# Reading a Nanobody Interface on a RelE-Family Toxin

A tyrosine on a surface strand gives this site its character: an aromatic ring that can be packed against, with a hydroxyl that can hydrogen-bond. The target is a bacterial mRNA interferase toxin of the RelE/StbE family, and the binder is a nanobody. Every verdict on binding here rests on a score that a model predicts for the interface; the structures are computed too, and nothing has been measured.

Target sequence: MLKLSYTSQFKRDYKRYEHNKTVVDALQEALNKLITEIPLPAKYKDHQLKGNLNNCRECHLTPDVLLLYRIQDEVLILVRIGTHSNLFN

Starting nanobody sequence: QVQLVETGGGLVQAGGSLRLSCATSGFTISRYDPGWYRQAPGKERELVASIVLRAIIVYADSVKGRFTISRDNAKNTISLEMNSLKPDDTAVYYCNIRDSDNPYDENWGQGTQVTVSS

The two are predicted to dock like this:
Amino acid sequence: MLKLSYTSQFKRDYKRYEHNKTVVDALQEALNKLITEIPLPAKYKDHQLKGNLNNCRECHLTPDVLLLYRIQDEVLILVRIGTHSNLFN
Amino acid sequence: QVQLVETGGGLVQAGGSLRLSCATSGFTISRYDPGWYRQAPGKERELVASIVLRAIIVYADSVKGRFTISRDNAKNTISLEMNSLKPDDTAVYYCNIRDSDNPYDENWGQGTQVTVSS
Repeated sequence: MLKLSYTSQFKRDYKRYEHNKTVVDALQEALNKLITEIPLPAKYKDHQLKGNLNNCRECHLTPDVLLLYRIQDEVLILVRIGTHSNLFN
Repeated sequence: QVQLVETGGGLVQAGGSLRLSCATSGFTISRYDPGWYRQAPGKERELVASIVLRAIIVYADSVKGRFTISRDNAKNTISLEMNSLKPDDTAVYYCNIRDSDNPYDENWGQGTQVTVSS
């Protein structure tokens, strides 16, 4: 079981989505699985990122909205949330 | 000094209900991610329910649909409503709060025993 933490950037990102029911519901399901260390369902397309973000994973909360996270020292760290263009330019 | 005190545990028959309460003091509860955890004899402590990001609720699969976590920021209390209790729910239940900015800054109550008889 993991402890949850957020980056400052995640908290800023999340303000855009906190009233979006579809995104919030997907995030809730994803966090339920991630915190309890159960694999995410296939629809989330969860995978490890490459390059300078290779300590992070990405999953799809909706077709357009991504969650970037990492697991370090039994802490689940929410790094960013947003569209592909917002997160990767 | 931060303090958490659980109440509401006890003995209940299978199918019954209990409501746990956690009184918190010495901090501002709205800044923290509160949760309920449980530990049965010989097992690891496990998450039961938590509130994160102010309003996202995480439940263990085994309690989903039967348990409801809530908080009252004005009264500095965290509650766990437990319905349709099963013998497998027998455990010591702990209230926890965790700083959303520093996950190692967390506080635990002393626990309250819940025993579900068949």

Residues are numbered sequentially along each chain, not by an antibody scheme. The tyrosine is the target's Tyr6. Around it lie Lys3, Leu4 and Ser5 on the same strand, and helices carrying Phe10, Lys11, Tyr14, Glu18, Leu27, Gln28, Leu31, Asn32 and Ile35.

In the starting model, the binder's CDR1 residue Asp33 hydrogen-bonds to Tyr6. In CDR2, Leu53 packs against Tyr6, Phe10 and Tyr14, Arg54 forms a salt bridge with Glu18, and Ile56 to Tyr59 run along the helix from Leu27 to Ile35. CDR3 covers the Lys3 side. This design is the first baseline, and each candidate is compared with the best design at that point.

## 1. Val52, Ile57, Arg98 and Tyr104

What happens when two CDR2 mutations, Val52→Ala and Ile57→Phe, join two in CDR3, Arg98→Lys and Tyr104→Met?

The combination is predicted to be harmful, so the baseline stays. Val52 packs on the target's Leu4, which Ala52 hardly reaches. Phe57 keeps the backbone hydrogen bonds to Gln28 and Asn32. Arg98 loses its packing on Lys3 when it becomes lysine, and Met104 has none of Tyr104's contacts with Lys3, Val75 and the backbone of Asp73. A likely reason is the loss of side-chain contact around Lys3 and Leu4, though the four mutations cannot be separated.

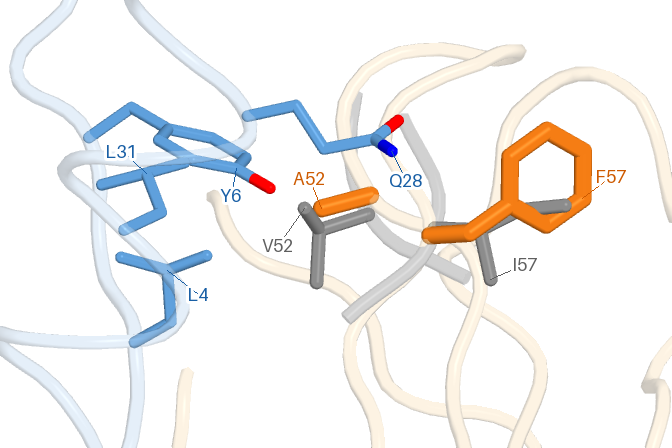
Close-up of Ile57→Phe and Val52→Ala, with the old side chains gray, the new ones orange and target residues Leu4, Tyr6, Gln28 and Leu31 blue. Throughout, dashed lines are the polar contacts of just the one model drawn; the description keeps to bonds found in a majority of the models.

## 2. Arg98, Asp101 and Pro103

Can CDR3 take Arg98→Ser, Asp101→Glu and Pro103→Asp together?

The predicted effect is negative, and the candidate is set aside. Asp101 forms a salt bridge with the target's Lys11; Glu101 carries the same charge but only grazes Ser8. Arg98 and Pro103 both pack on Lys3, and neither Ser98 nor Asp103 holds a stable contact. The lost salt bridge probably contributes, which would suggest that side-chain length matters at 101 as well as charge.

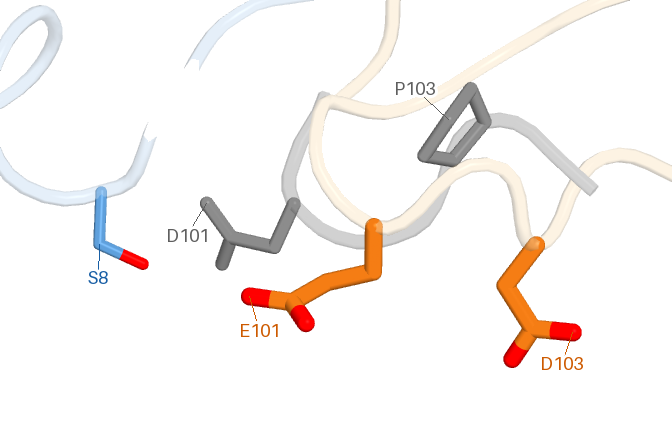
Close-up of Pro103→Asp and Asp101→Glu, with the old binder laid onto the new pose and target residue Ser8 drawn.

## 3. Ile56, Ile57 and Val58

Do three aliphatic swaps in CDR2, Ile56→Val, Ile57→Leu and Val58→Ile, change anything?

Together they are predicted to be neutral, and the baseline is kept. Ile56 packs on Leu27, Gln28 and Leu31, whereas the shorter Val56 keeps only Gln28. Leu57 makes the same backbone hydrogen bonds to Gln28 and Asn32 as before. Ile58 holds Asn32 and Ile35 and adds Leu31. Perhaps the greasy contact lost at 56 is offset by the gain at 58.

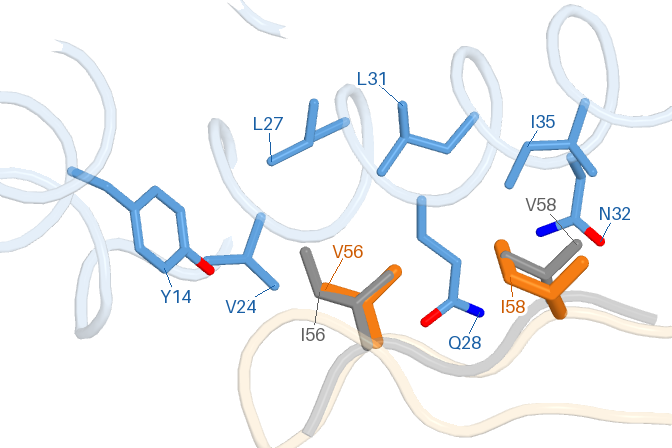
Close-up of Ile56→Val and Val58→Ile, with target residues Tyr14, Val24, Leu27, Gln28, Leu31, Asn32 and Ile35.

## 4. Asp33, Leu53 and Ile56

How does the design respond to Asp33→Gly in CDR1 with Leu53→Ile and Ile56→Tyr in CDR2?

It responds badly: the set is predicted to be strongly deleterious, and the baseline does not move. Asp33 bonds to Tyr6, Leu53 packs on Tyr6, Phe10 and Tyr14, and Ile56 covers Leu27, Gln28 and Leu31. The model finds no dependable placement for the changed binder, so its new contacts cannot be read. Glycine has no side chain with which to replace the aspartate's bond, which may be part of the problem.

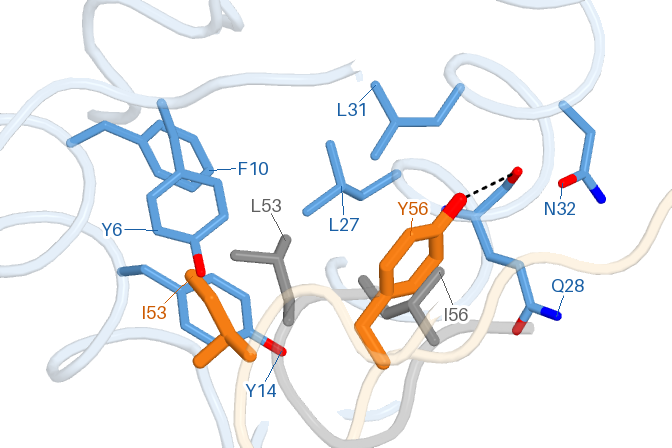
Close-up of Ile56→Tyr and Leu53→Ile, with target residues Tyr6, Phe10, Tyr14, Leu27, Gln28, Leu31 and Asn32.

## 5. Ile56, Ile57, Arg98 and Tyr104

If Ile56→Val and Ile57→Leu return, now with Arg98→Lys and Tyr104→Glu in CDR3, what follows?

This candidate is predicted to be harmful and is not carried forward. Val56 again keeps only Gln28, while Leu57 retains its backbone bonds and also packs on Gln28. In CDR3, Lys98 and Glu104 both lose their hold on the target, including the Tyr104 side chain's bond to the backbone of Asp73. Since the same swaps at 56 and 57 are harmless in candidate 3, the CDR3 pair is the likelier source of trouble, although Val58→Ile is absent here.

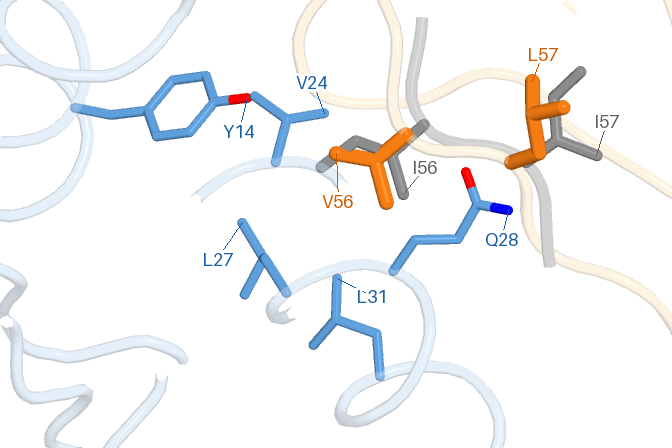
Close-up of Ile56→Val and Ile57→Leu, with target residues Tyr14, Val24, Leu27, Gln28 and Leu31.

## 6. Ser30, Ile57, Val58 and Pro103

What if Ile56 is left alone, and Ser30→Asp in CDR1 and Pro103→Gln in CDR3 accompany Ile57→Leu and Val58→Ile?

The set is predicted to be beneficial and becomes the new baseline. Position 30 touches nothing before or after. Leu57 keeps its backbone bonds, and Ile58 reaches Leu31 as well as Asn32 and Ile35. Gln103 gives up proline's packing on Lys3, Ser5 and Val75 without a stable replacement, yet the side chain of neighboring Arg98 gains a hydrogen bond to the backbone of Leu4. That bond may help, but no single mutation can claim the gain.

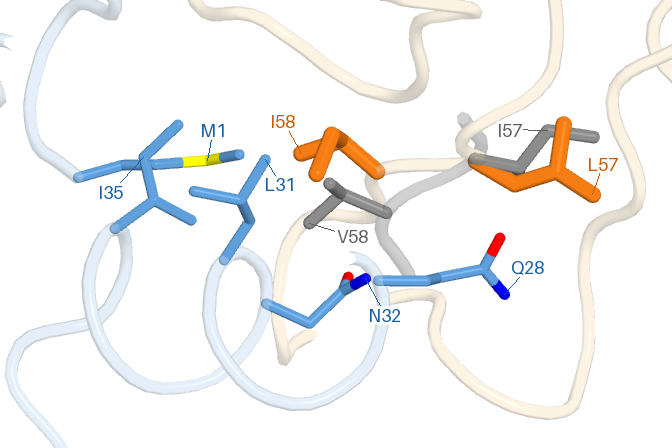
Close-up of Val58→Ile and Ile57→Leu, with target residues Met1, Gln28, Leu31, Asn32 and Ile35.

## 7. Asp33 and Leu53

Could polar replacements serve at two central positions, Asp33→Asn in CDR1 and Leu53→His in CDR2?

The predicted effect is strongly negative, so the baseline stands. Before the change, Asp33 bonds to and packs on Tyr6, while Leu53 fills the space between Tyr6, Phe10 and Tyr14. Afterward the model cannot place the binder reliably. Histidine is more polar than leucine and probably suits that aromatic cluster less well; asparagine's share of the damage is unknown.

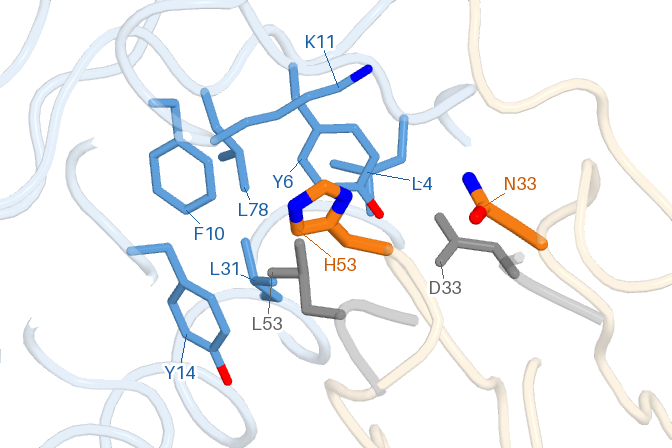
Close-up of Leu53→His and Asp33→Asn, with target residues Leu4, Tyr6, Phe10, Lys11, Tyr14, Leu31 and Leu78.

## 8. Val52, Tyr59 and Asn102

What becomes of the interface with two glycines in CDR2, Val52→Gly and Tyr59→Gly, and Asn102→Phe in CDR3?

This combination is predicted to be severely harmful and is dropped. In the baseline, Val52 packs on Leu4, the backbone of Tyr59 bonds to Asn32, and Asn102 bonds to and packs on Ser5. No trustworthy pose emerges for the candidate. One plausible factor is phenylalanine's inability to replace asparagine's side-chain hydrogen bond to Ser5, but the glycines could matter just as much.

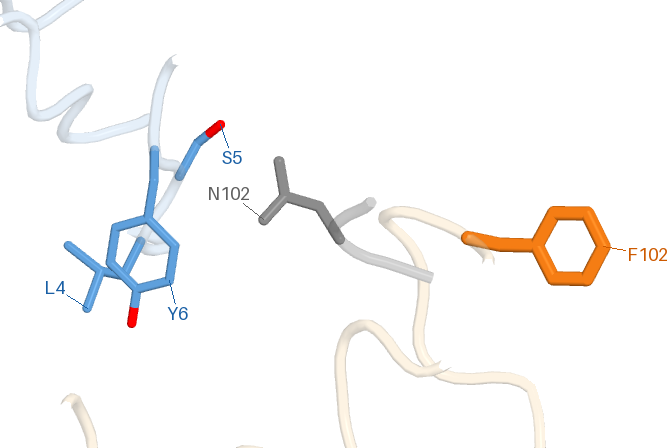
Close-up of Asn102→Phe, with the variant laid onto the earlier design's pose and target residues Leu4, Ser5 and Tyr6 drawn.

## 9. Leu57 and Ile58

Does the CDR2 stretch along the helix accept Leu57→Glu and Ile58→Thr?

The pair is predicted to be deleterious, leaving the baseline in place. The backbone at 57 keeps its bond to Asn32 but loses the one to Gln28. Ile58 packs on Leu31, Asn32 and Ile35; Thr58 retains only Ile35. Threonine is smaller and more polar than isoleucine, which probably makes it a poorer partner for these target side chains.

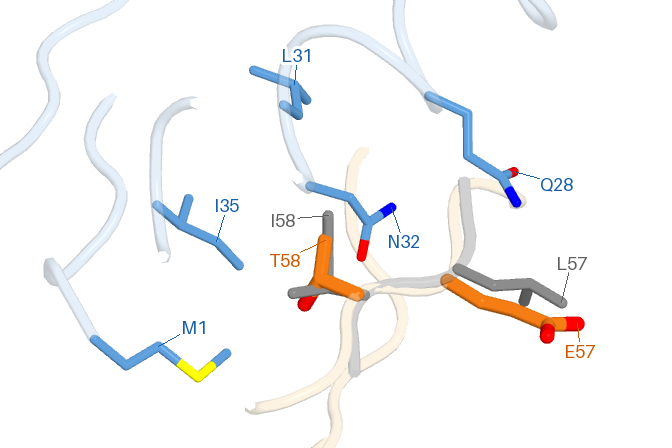
Close-up of Ile58→Thr and Leu57→Glu, with target residues Met1, Gln28, Leu31, Asn32 and Ile35.

## 10. Ile29, Ala55 and Ser100

What do Ile29→Leu in CDR1, Ala55→Arg in CDR2 and Ser100→Ile in CDR3 do together?

They are predicted to be helpful, and the baseline now includes all three. Position 29 stays clear of the target. Ala55 just brushes Gln28, whereas the Arg55 side chain bonds to His19 and to the backbone of Glu18, and packs on Val24. Ser100 offers a backbone bond to Lys11; Ile100 packs on Tyr6 instead. Nearby, Asp101 regains its salt bridge with Lys11, and Gln103 now bonds to Ser5 and to the backbone of Tyr6. The new polar contacts are a reasonable explanation, shared among the mutations.

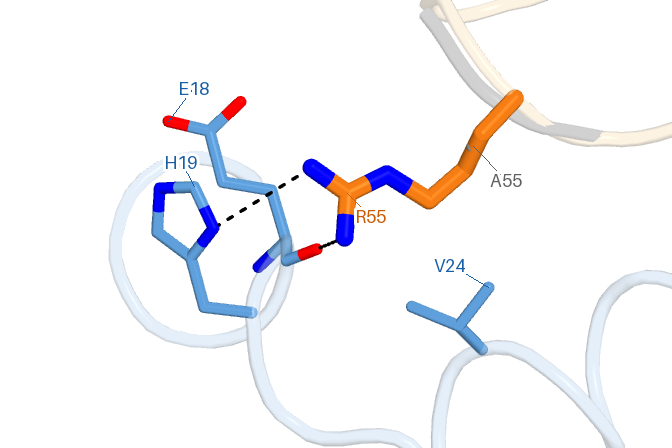
Close-up of Ala55→Arg, with target residues Glu18, His19 and Val24.

## 11. Thr28 and Pro34

Can Thr28→Asn and Pro34→Leu, both in CDR1 and both away from the target, matter at all?

Yes: the pair is predicted to be beneficial and is carried forward. Neither position has a stable contact before or after, and the only recorded difference is that Ile58 no longer packs on Leu31. The contacts do not explain this improvement.

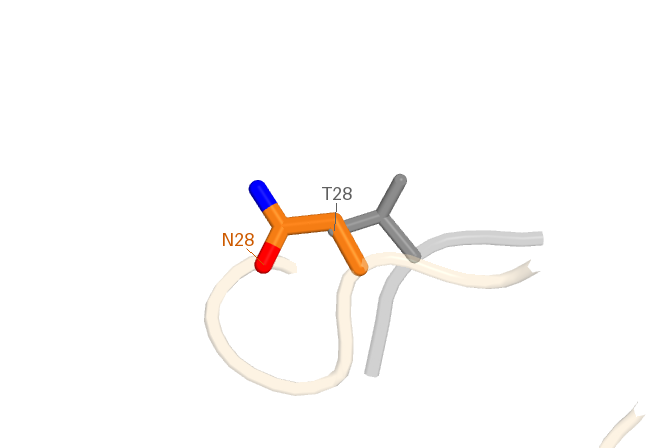
Close-up of Thr28→Asn, with no target residue close enough to be drawn.

## 12. Asp33, Leu53, Arg54 and Arg55

How do Asp33→Glu in CDR1 and Leu53→Phe, Arg54→Leu and Arg55→Phe in CDR2 fare as a group?

The group is predicted to be strongly harmful, and the baseline is unchanged. Glu33 keeps the bond to Tyr6 but not the packing. Phe53 holds Tyr6, Phe10 and Tyr14 and even adds Leu78. Leu54 loses the salt bridge with Glu18, and Phe55 swaps a hydrogen bond to His19 for packing on Glu18. Replacing two positive side chains beside an acidic residue is a likely cause, though not an isolated one.

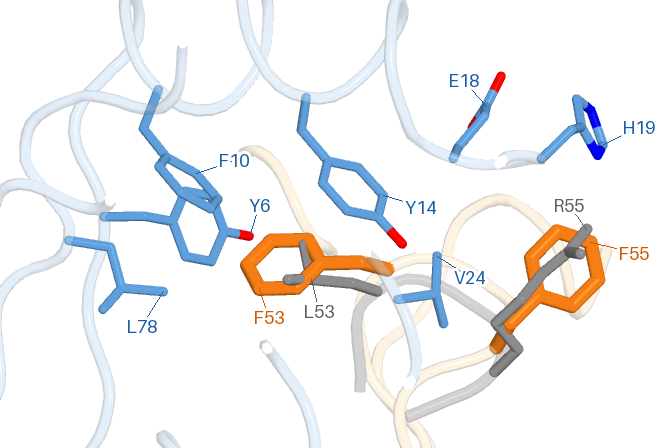
Close-up of Leu53→Phe and Arg55→Phe, with target residues Tyr6, Phe10, Tyr14, Glu18, His19, Val24 and Leu78.

## 13. Asp33 and Ile58

What if Asp33→Gly is paired with the mild Ile58→Val?

The predicted effect is strongly negative, and the candidate goes no further. Val58 still packs on Asn32 and Ile35, as Ile58 does. Gly33 has no stable contact with Tyr6, and Gln103 also loses Ser5. The absent aspartate side chain is the more probable culprit, since position 58 keeps its neighbors.

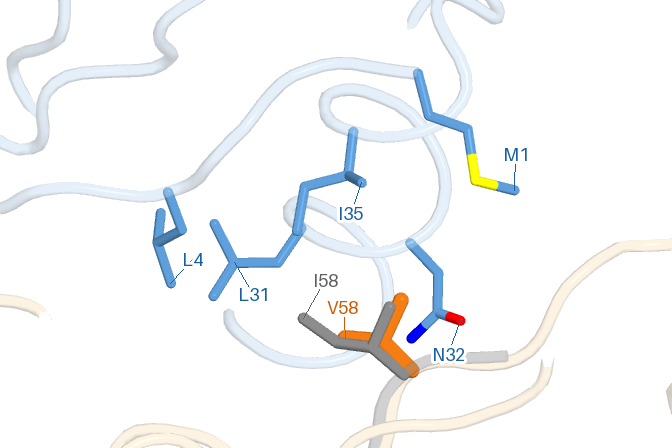
Close-up of Ile58→Val, with target residues Met1, Leu4, Leu31, Asn32 and Ile35.

## 14. Val52 and Gln103

Is there room for Val52→Trp in CDR2 alongside Gln103→Ile in CDR3?

The two are predicted to be harmful together, so the baseline holds. Trp52 keeps Leu4 and adds Ile35. Gln103, by contrast, bonds to Ser5 and to the backbone of Tyr6, and Ile103 only skims Ser5. The backbone bond from Tyr59 to Asn32 disappears too. Isoleucine's side chain cannot hydrogen-bond, which probably costs more than tryptophan's extra contact returns.

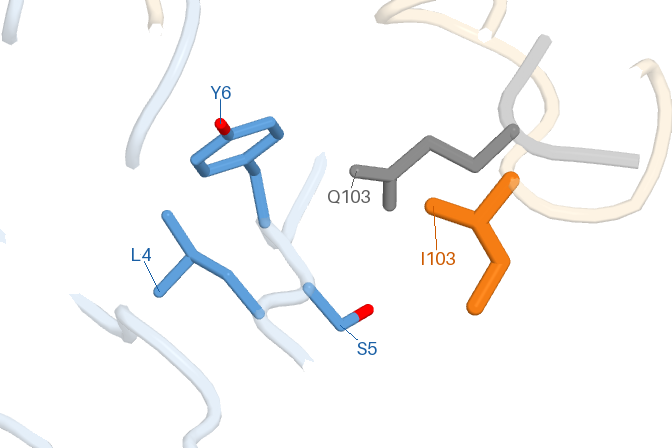
Close-up of Gln103→Ile, with target residues Leu4, Ser5 and Tyr6.

## 15. Leu53 and Arg98

Does Leu53→Ile in CDR2 pass unnoticed when Arg98→Gly is made in CDR3?

Far from it: the pair is predicted to be strongly deleterious and is rejected. Ile53 packs on the same Tyr6, Phe10 and Tyr14 as leucine. Arg98 packs on Lys3, despite the like charges, and its side chain bonds to the backbone of Leu4; Gly98 does neither. Losing that side chain is the likelier reason, though a cost from Ile53 is not excluded.

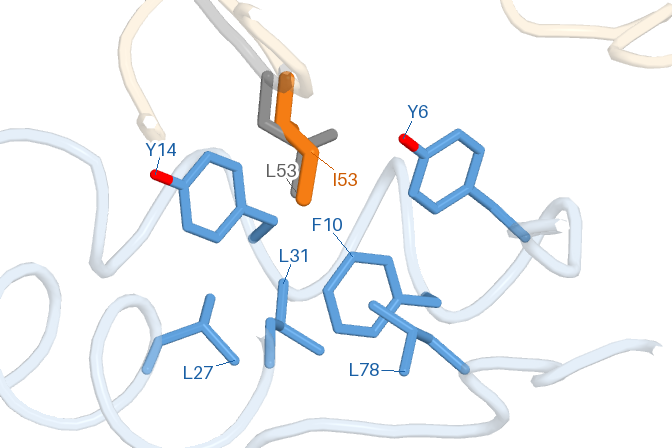
Close-up of Leu53→Ile, with target residues Tyr6, Phe10, Tyr14, Leu27, Leu31 and Leu78.

## 16. Asp33 and Val52

Can Asp33→Ala be tolerated with Val52→Leu next to it in the interface?

The combination is predicted to be very harmful, and the baseline remains. Leu52 packs on Leu4 just as valine does. Ala33 makes no stable contact, so both the bond to Tyr6 and the packing there are gone, and Gln103 lets go of Ser5. The loss of aspartate's polar, charged group is the probable reason.

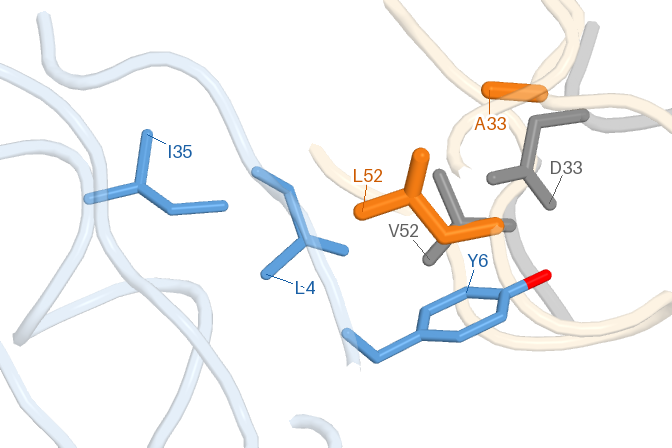
Close-up of Val52→Leu and Asp33→Ala, with target residues Leu4, Tyr6 and Ile35.

## 17. Ile58, Gln103 and Glu106

What is the result of Ile58→Leu in CDR2 with Gln103→Leu and Glu106→Arg in CDR3?

The set is predicted to be deleterious and is not adopted. Leu58 keeps Asn32 and Ile35 and regains Leu31. Leu103 loses the hydrogen bonds to Ser5 and Tyr6, and barely meets Leu4. Arg106 puts a positive charge near Lys3, where Glu106 makes only slight contact. Lost hydrogen bonding at 103 and repulsion at 106 may both contribute.

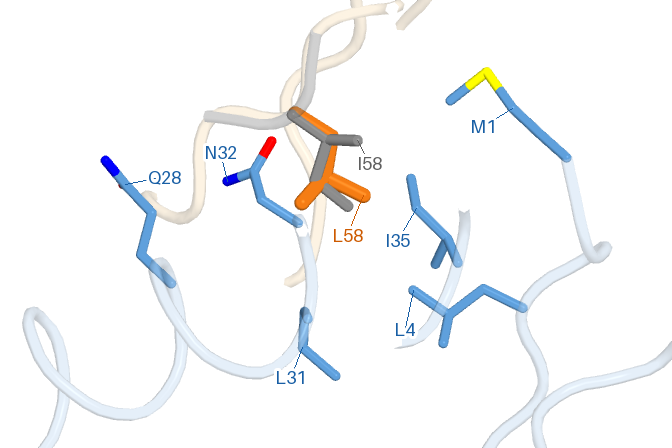
Close-up of Ile58→Leu, with target residues Met1, Leu4, Gln28, Leu31, Asn32 and Ile35.

## The final design

The baseline set by candidate 11 is the overall best, and it is predicted to be far better than the starting design. It carries Thr28→Asn, Ile29→Leu, Ser30→Asp, Pro34→Leu, Ala55→Arg, Ile57→Leu, Val58→Ile, Ser100→Ile and Pro103→Gln.

Final nanobody sequence: QVQLVETGGGLVQAGGSLRLSCATSGFNLDRYDLGWYRQAPGKERELVASIVLRRILIYADSVKGRFTISRDNAKNTISLEMNSLKPDDTAVYYCNIRDIDNQYDENWGQGTQVTVSS

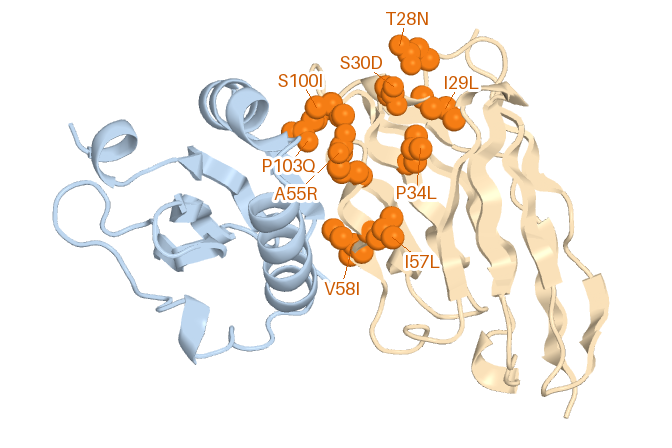
The whole final complex, with the target pale blue, the binder pale orange and the side chains that differ from the start shown as orange spheres.

## What this target wants from a binder

The predictions favor an aspartate at binder position 33, facing Tyr6. Glycine, alanine, asparagine and glutamate all appear there in strongly harmful candidates, though always with other mutations. They also favor leucine at 53, against Tyr6, Phe10 and Tyr14. Isoleucine and phenylalanine can keep those contacts, but neither appears in a successful candidate.

Near Glu18 and His19, the model favors arginine at 54 and 55, where hydrophobic replacements do badly as a pair. Along the helix, isoleucine at 56 and aliphatic side chains at 57 and 58 look suitable. Glutamate at 57 and threonine at 58 are unpromising together. Position 52 seems best left as valine, which packs on Leu4; the alternatives were tested only in harmful combinations.

In CDR3, the predictions favor arginine at 98, aspartate at 101 for Lys11, and glutamine at 103 for Ser5 and Tyr6. Aliphatic residues at 103 give up those hydrogen bonds, and extra positive charge near Lys3 at 106 is best avoided. Isoleucine at 100 belongs to a helpful set, but its own share is unknown.

Two cautions apply throughout. Keeping a contact does not guarantee a good prediction, and mutations far from the target can still shift one. Most lessons here come from combinations, so single mutations would be the natural way to test them.